# Designing a nanobody against an ASCH domain-containing protein

The target is an ASCH domain-containing protein from Lactobacillus.

Target sequence: MSEKYVSFEYEKNPVSIGMVSKNGWKQVIGTAVKIENIEIVYIHIDQNTVAVTDTVTGLIHKTIKIPFKINSAKEMERTTVPYSAMFAAELDRAGISKVKAKWGSELKDLEKKYGSKPPTIWLTKEMFELVKKNYEEY

Starting nanobody, numbered sequentially along the chain: DVQLVESGGGLVQPGGSLRLSCAASESLLSSYPMAWYRQGPGEQRELVAVIISPDQQNYADSVKGRFTISRDNAKNMVYLLMSNLRPEDTAVYYCNRDKRDPWGQGTQVTVSS

Here is the predicted structure of the unmutated complex.
């Protein structure tokens, strides 16, 4: 197994990223996982559903159905480890340069249709806790 | 580093309203969340409101429903509209990009009868 897979960080890296909606770009809150030089983002769609996306395109790669409520960062981390490991294995097989090139091309297409993607905004823990505390109302 | 200047504080009676302003020296506001913090006498600075995007504002429970954060990116301004003010809202108010900048002088809000 590559040392790269063992070292990926499940730090609580809260982030706001642009994702495409019916009305253009929309900022969505999630938790980023850094795998080598690539960042994937896990986003609560609802209590039992987590979307997997990336900071470059904001496109959904996969939706994860969870049989229990996700009530904490620890539970979110536990839920996402298998999928982060699977992505790391796919990255190693496909090659990081090819993934970056694909995402770059996809971003160009999205920006042609919807305008410039808004910047990725990294949140402090304090700000994320304020935002997360209000999550139940979404 | 962005320079931040707070203004609009003052003395107001309970139930009153004030609008705080935060002027930024650069046009980086749209790239970062903006927040208002407050520090009461002998207390630690606490986060009271955040604006991440035009559609995304969040508030501490103690001010929810009474305070509204907004921003005008064209003018490099962030605002905090405070209504139905209470004595416990008395504090020095500061704005910041999620603690990324040097703190300004703040603006004093005093709620007293």
């Amino acid at each position: 197994m590559s040392e790269k897979y063992v070292s990926f960080e499940y730090e609580k890296n809260p982030v706001s990223i642009g994702m495409v909606s019916k009305n253009g770009w929309k900022q969505v809150i999630g938790t980023a996982v850094k795998i080598e030089n690539i960042e994937i983002v896990y986003i609560h769609i609802d209590q039992n559903t987590v979307a997997v996306t990336d900071t470059v395109t904001g496109l959904i790669h996969k939706t994860i159905k969870i049989p229990f409520k996700i009530n904490s960062a620890k539970e979110m981390e536990r839920t996402t480890v298998p999928y982060s490991a699977m992505f790391a294995a796919e990255l190693d097989r496909a090659g990081i340069s090819k993934v970056k090139a694909k995402w770059g091309s996809e971003l160009k297409d999205l920006e042609k249709k919807y305008g410039s993607k808004p910047p990725t905004i990294w949140l402090t823990k304090e700000m994320f806790e304020l935002v997360k505390k209000n999550y139940e109302e979404y | 580093d962005v320079q931040l200047v707070e203004s609009g504080g003052g003395l107001v009676q309970p139930g009153g309203s004030l609008r705080l302003s935060c002027a930024a020296s650069e046009s980086l506001l749209s790239s970062y969340p903006m927040a208002w913090y407050r520090q009461g006498p002998g207390e630690q600075r606490e986060l009271v409101a955040v604006i991440i995007s035009p559609d995304q504002q969040n508030y501490a429970d103690s001010v929810k429903g009474r305070f509204t954060i907004s921003r005008d990116n064209a003018k490099n301004m962030v605002y905090l509209l405070m209504s139905n003010l209470r004595p416990e809202d008395t504090a020095v108010y500061y704005c910041n990009r999620d603690k990324r900048d040097p703190w300004g002088q703040g603006t004093q809000v005093t709620v007293s009868s």

All structures and binding effects described here are computed predictions, not measurements.

## The surface facing target Met127

The first mutant swaps Ser30 to Ala and Pro33 to Glu in the binder's CDR1. Applied to the starting design, the pair is predicted to disfavor binding. Ser30 only grazes target Ile121, but Pro33 rests against target Ile121, Leu123 and Met127. The mutant yields no reliable bound model. A charge on this greasy patch is a plausible cause, though the swaps are not separated.

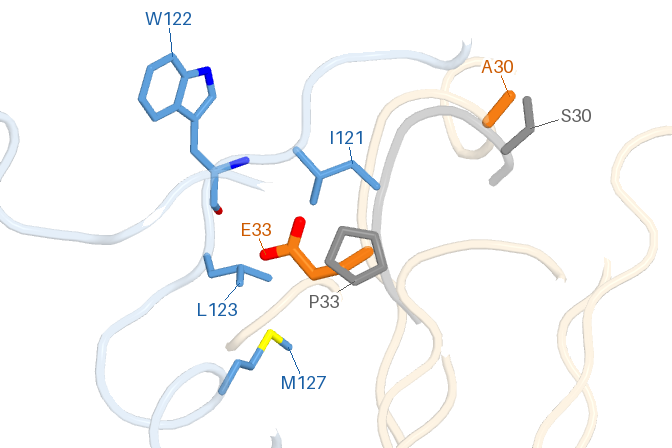
Ser30 to Ala and Pro33 to Glu near target Ile121, Leu123 and Met127, with old side chains gray, new ones orange and target residues blue. The close-ups each come from a single predicted structure, whose polar contacts are dashed; a bond that most other predictions lack is treated as absent in the text.

With Ala35 to Phe and Val50 to Met, predicted affinity is lower than that of the working design, still the starting sequence. Val50 lies against target Met127, which Ala35 just reaches. Both replacements are larger and may crowd that methionine, but the resulting complex is too uncertain to show it.

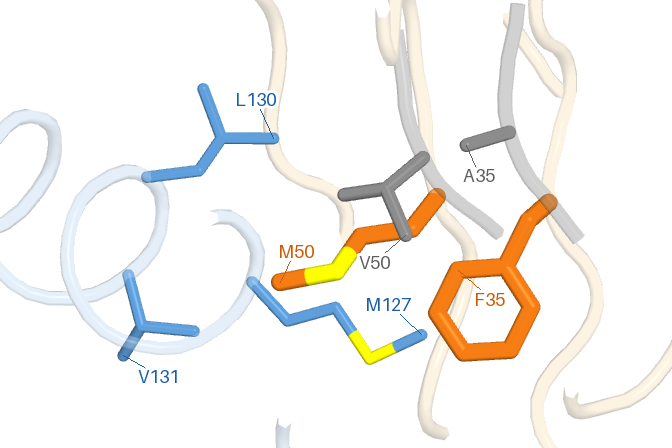
Ala35 to Phe and Val50 to Met beside target Met127, Leu130 and Val131.

I'd call Val50 to Ile alone a predicted loser for binding. Isoleucine keeps valine's branched, hydrophobic character and adds just one carbon, yet the mutant cannot be placed dependably on the target. The space beside target Met127 is probably tight.

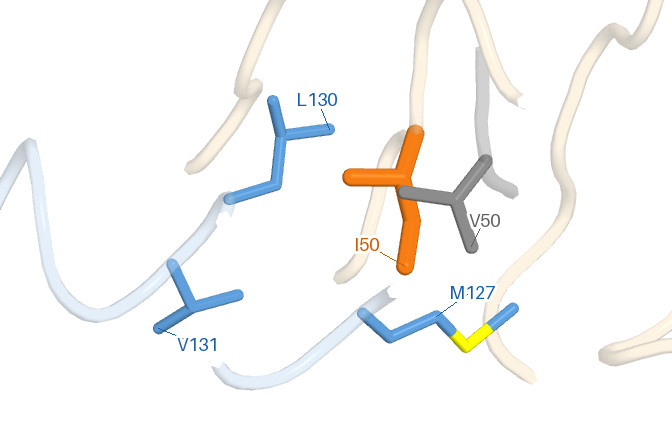
Val50 to Ile beside target Met127, Leu130 and Val131.

## CDR3 and the target segment around Trp122

Applied to the working design, Lys99 to Gly in CDR3 is predicted to favor binding. Lys99 forms a salt bridge with target Glu126, whereas glycine makes no lasting contact. The binder also loses hydrogen bonds from Asp98 to target Thr124 and from Lys64 to target Asn134. These losses do not explain the gain; perhaps glycine lets the loop relax. Gly99 is carried forward.

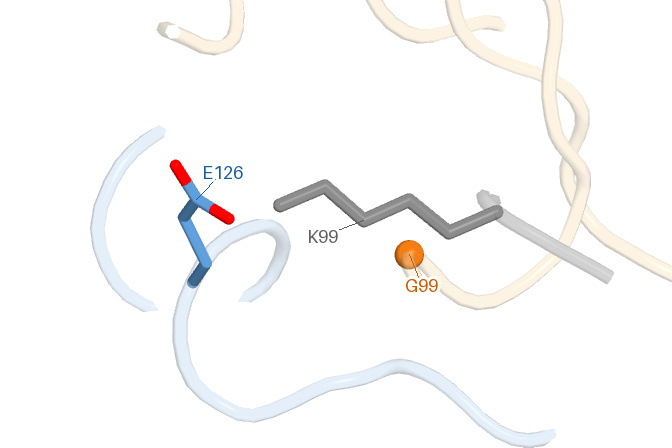
Lys99 to Gly near target Glu126.

The mutant with Pro33 to Ala and Ile52 to Val has a higher predicted affinity than the working design. Ala33 keeps proline's contact with target Leu123, and the backbones of Ala33 and Ser31 now hydrogen-bond to that of target Trp122, while binder Tyr32 settles against the tryptophan. Val52 adds target Ile121 to isoleucine's contact with Leu123. Proline has no backbone NH, so replacing it may permit this strand-like pairing, although either swap could contribute. Both are kept.

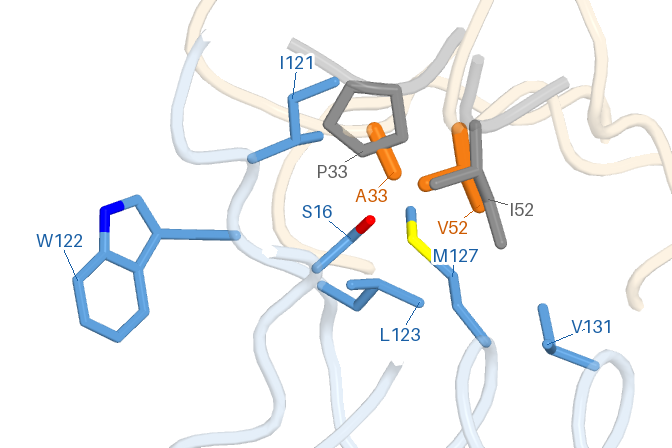
Pro33 to Ala and Ile52 to Val near target Ile121, Trp122 and Leu123.

I'd call Val52 to Tyr a heavy loser for predicted binding. Valine fits against target Ile121 and Leu123, whereas tyrosine leaves no trustworthy bound arrangement. A site that takes valine or isoleucine probably lacks room for an aromatic ring.

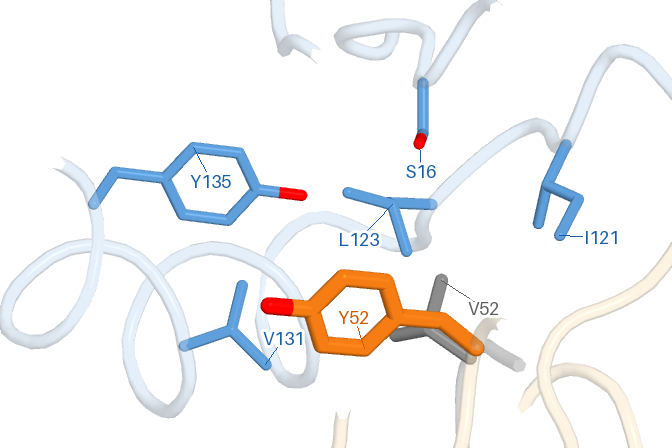
Val52 to Tyr near target Ile121, Leu123 and Val131.

Together, Tyr32 to Val and Met34 to Leu disfavor binding in the model. Tyr32 leans on target Trp122, but valine only brushes Ile121. Met34 has little contact with the target, and leucine has none that persists. The backbone bonds to Trp122 also vanish, despite new contacts with target Pro119 and Met127. The tyrosine may hold CDR1 in register, or the swap at 34 may shift the loop from within.

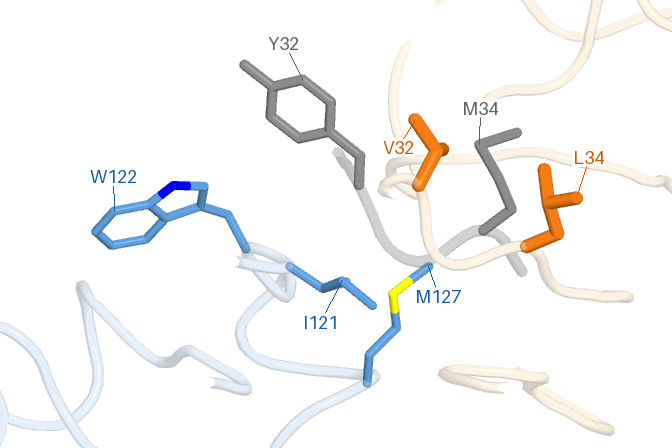
Tyr32 to Val and Met34 to Leu near target Ile121, Trp122 and Met127.

For Asp98 to Pro, predicted affinity is about the same as the working design's. By now Asp98 only skims target Thr124, while proline lies against target Leu123, Thr124 and Met127. More contact does not guarantee a better design, and Asp98 stays.

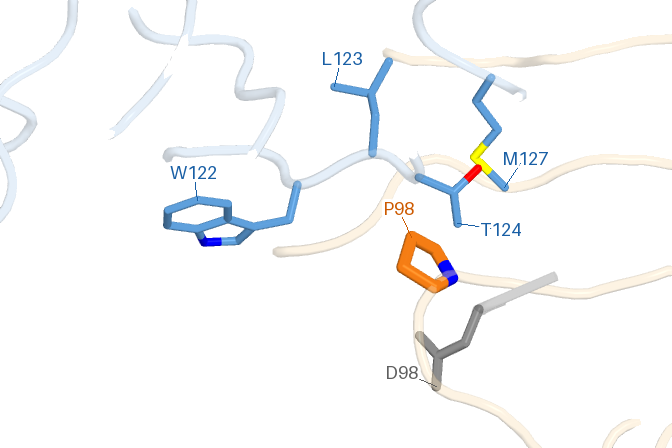
Asp98 to Pro beside target Leu123, Thr124 and Met127.

I'd call Ala33 to Ile with Asn58 to Tyr a major predicted loser for binding. Ala33 belongs to the backbone pairing with target Trp122, and Asn58 sits against target Leu130, Val131 and Asn134. The mutant has no credible bound structure. Added bulk at either place could hold the proteins apart.

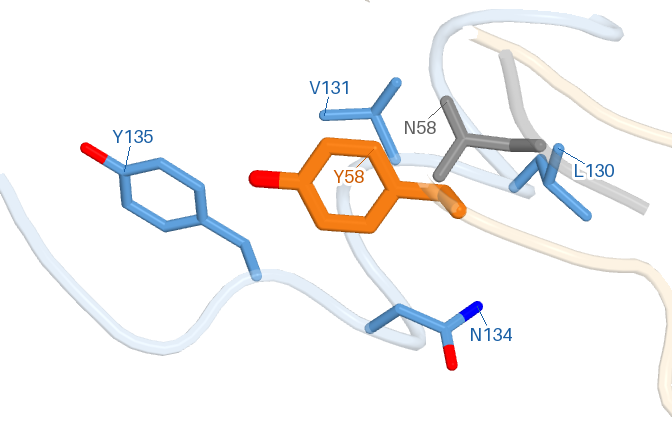
Asn58 to Tyr beside target Leu130, Val131 and Asn134.

Applied to the working design, Ser30 to Val is roughly neutral for predicted binding. Serine is only just in reach of target Ile121, while valine meets target Pro119. This hydrophobic contact seems too peripheral to matter, and Ser30 remains.

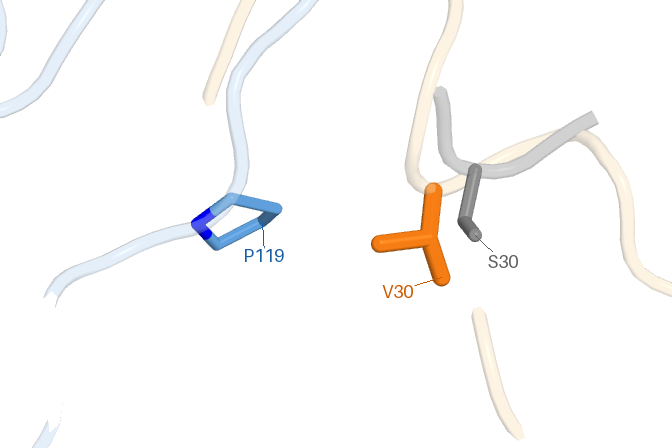
Ser30 to Val beside target Pro119.

## CDR2, from target Gln27 to Asn134

The Ser53 to Thr mutant has a higher predicted affinity than the working design. Serine makes only glancing contact with target Ile121, whereas threonine rests on target Gln27. Elsewhere, binder Ala35 gains contact with target Met127 and binder Val50 with target Val131, while binder Asn58 trades its Val131 contact for a hydrogen bond to the target's Leu130 backbone. The extra methyl group may seat CDR2 better. Thr53 is kept.

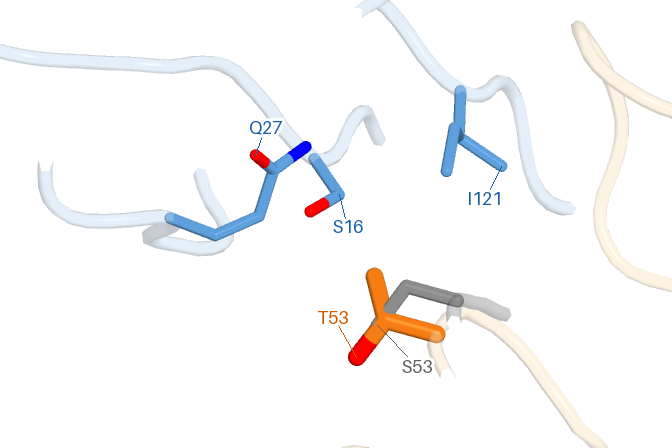
Ser53 to Thr near target Ser16, Gln27 and Ile121.

I'd call Val50 to Trp with Gln57 to Leu a severe loser for predicted binding. Val50 nestles among target Met127, Leu130 and Val131, and the Gln57 backbone hydrogen-bonds to target Asn134. No convincing complex emerges for the mutant. Given the isoleucine result, tryptophan is the likelier culprit, though Leu57 is not tested alone.

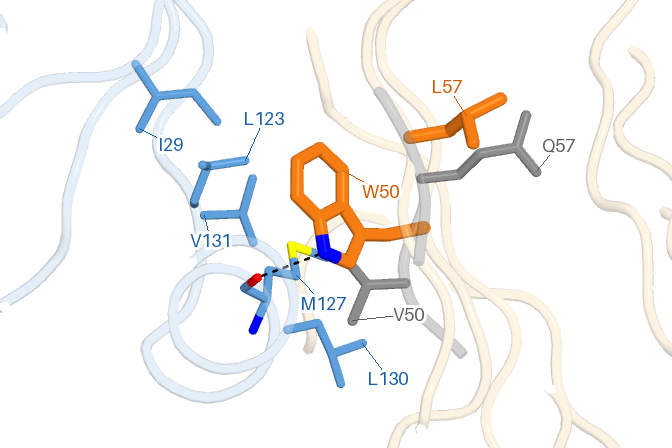
Val50 to Trp and Gln57 to Leu near target Met127, Leu130 and Val131.

Applied together, Gln57 to Thr and Asn58 to Gly are predicted to favor binding. The old residues both hydrogen-bond to target Asn134, and Asn58 also bonds to the target's Leu130 backbone. The new ones touch this region only lightly, while binder Lys64 picks up a hydrogen bond to Asn134. The contacts do not readily explain the gain, but less bulk may ease the fit against the target helix. Both swaps join the working design.

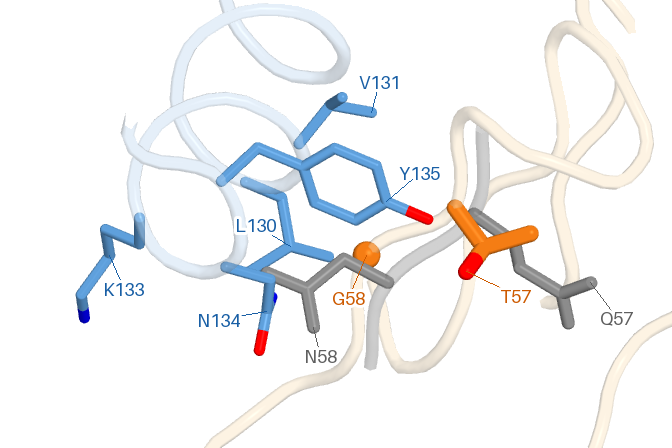
Gln57 to Thr and Asn58 to Gly near target Leu130, Val131 and Asn134.

With Val50 to Asn and Gly58 to Asp, predicted affinity is lower than the working design's. Asn50 hydrogen-bonds to the backbone of target Met127 but gives up valine's contacts with Leu130 and Val131. Asp58 presses on those residues and Asn134, which glycine hardly reaches. Binder Gln56 also loses its hydrogen bonds to target Ser16 and Gln27. Burying polar groups on a hydrophobic surface probably costs more than the new bonds repay.

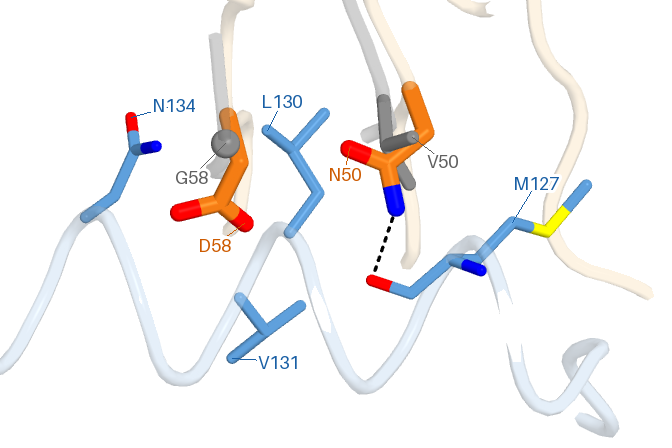
Val50 to Asn and Gly58 to Asp beside target Met127, Leu130, Val131 and Asn134.

I'd call Val50 to Ser a predicted loser for binding. Serine still touches target Met127, now joined by binder Ala35, but it loses valine's contacts with target Leu130 and Val131. This single swap suggests that being small is not enough: position 50 must also cover the hydrophobic patch.

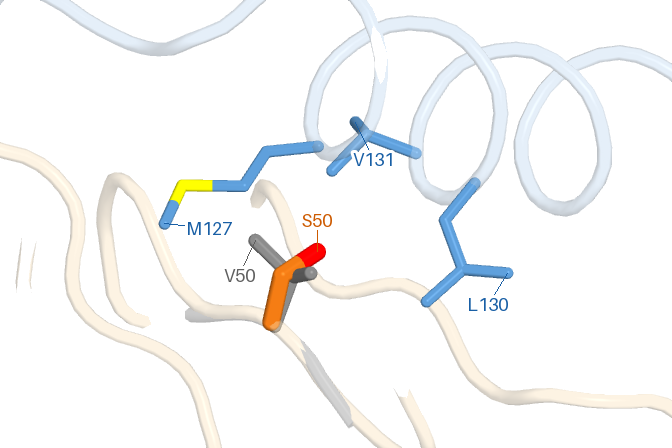
Val50 to Ser beside target Met127, Leu130 and Val131.

Applied to the working design, Thr57 to Ser disfavors binding in the prediction. Threonine only grazes target Val131 and Asn134, whereas the serine mutant gains a backbone hydrogen bond to Asn134 and a contact between binder Val52 and target Leu123. These gains leave the decline unexplained. Threonine's branched side chain may steady the local strand, and it stays.

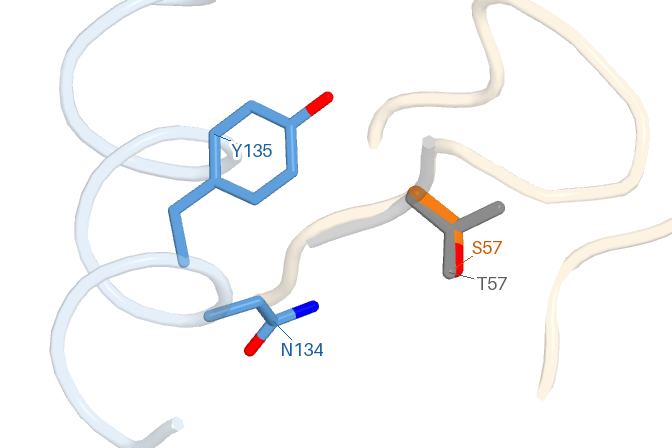
Thr57 to Ser near target Asn134 and Tyr135.

## The interface as a whole

The best design carries Pro33 to Ala, Ile52 to Val, Ser53 to Thr, Gln57 to Thr, Asn58 to Gly and Lys99 to Gly. It is predicted to bind far better than the starting nanobody, with a confidently modelled interface.

Final sequence: DVQLVESGGGLVQPGGSLRLSCAASESLLSSYAMAWYRQGPGEQRELVAVIVTPDQTGYADSVKGRFTISRDNAKNMVYLLMSNLRPEDTAVYYCNRDGRDPWGQGTQVTVSS

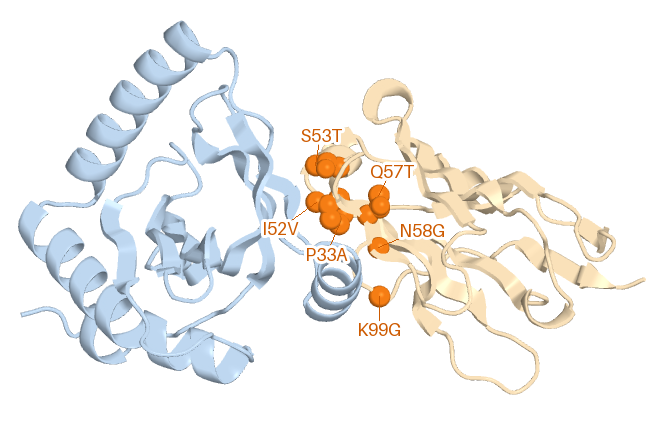
The whole final complex, with the target pale blue, the binder pale orange and side chains that differ from the start as orange spheres.

The predictions favor a binder that pairs its backbone with target Trp122, through Ser31 and a small Ala33, with aromatic Tyr32 against the tryptophan. The target's hydrophobic surface suits compact aliphatic side chains: binder Val50 on Met127, Leu130 and Val131, Val52 on Ile121, and framework Leu47 on Leu130.

Polar contacts surround this core. Binder Thr53 rests on target Gln27, Gln56 hydrogen-bonds to target Ser16 and Gln27, and the Asp55 backbone bonds to target Tyr135. In the framework, Asp61 pairs with target Lys133 and Lys64 with target Asn134. The predictions also favor Thr57 alongside Gly58, and glycine at 99, even though these make little contact.

They argue against larger or polar replacements for Val50, an aromatic ring at 52 and serine at 57. Less certainly, because those swaps come in pairs, they discourage bulk or charge at 33 and 58 and the loss of Tyr32. Close fit seems to matter more to this target than added contact.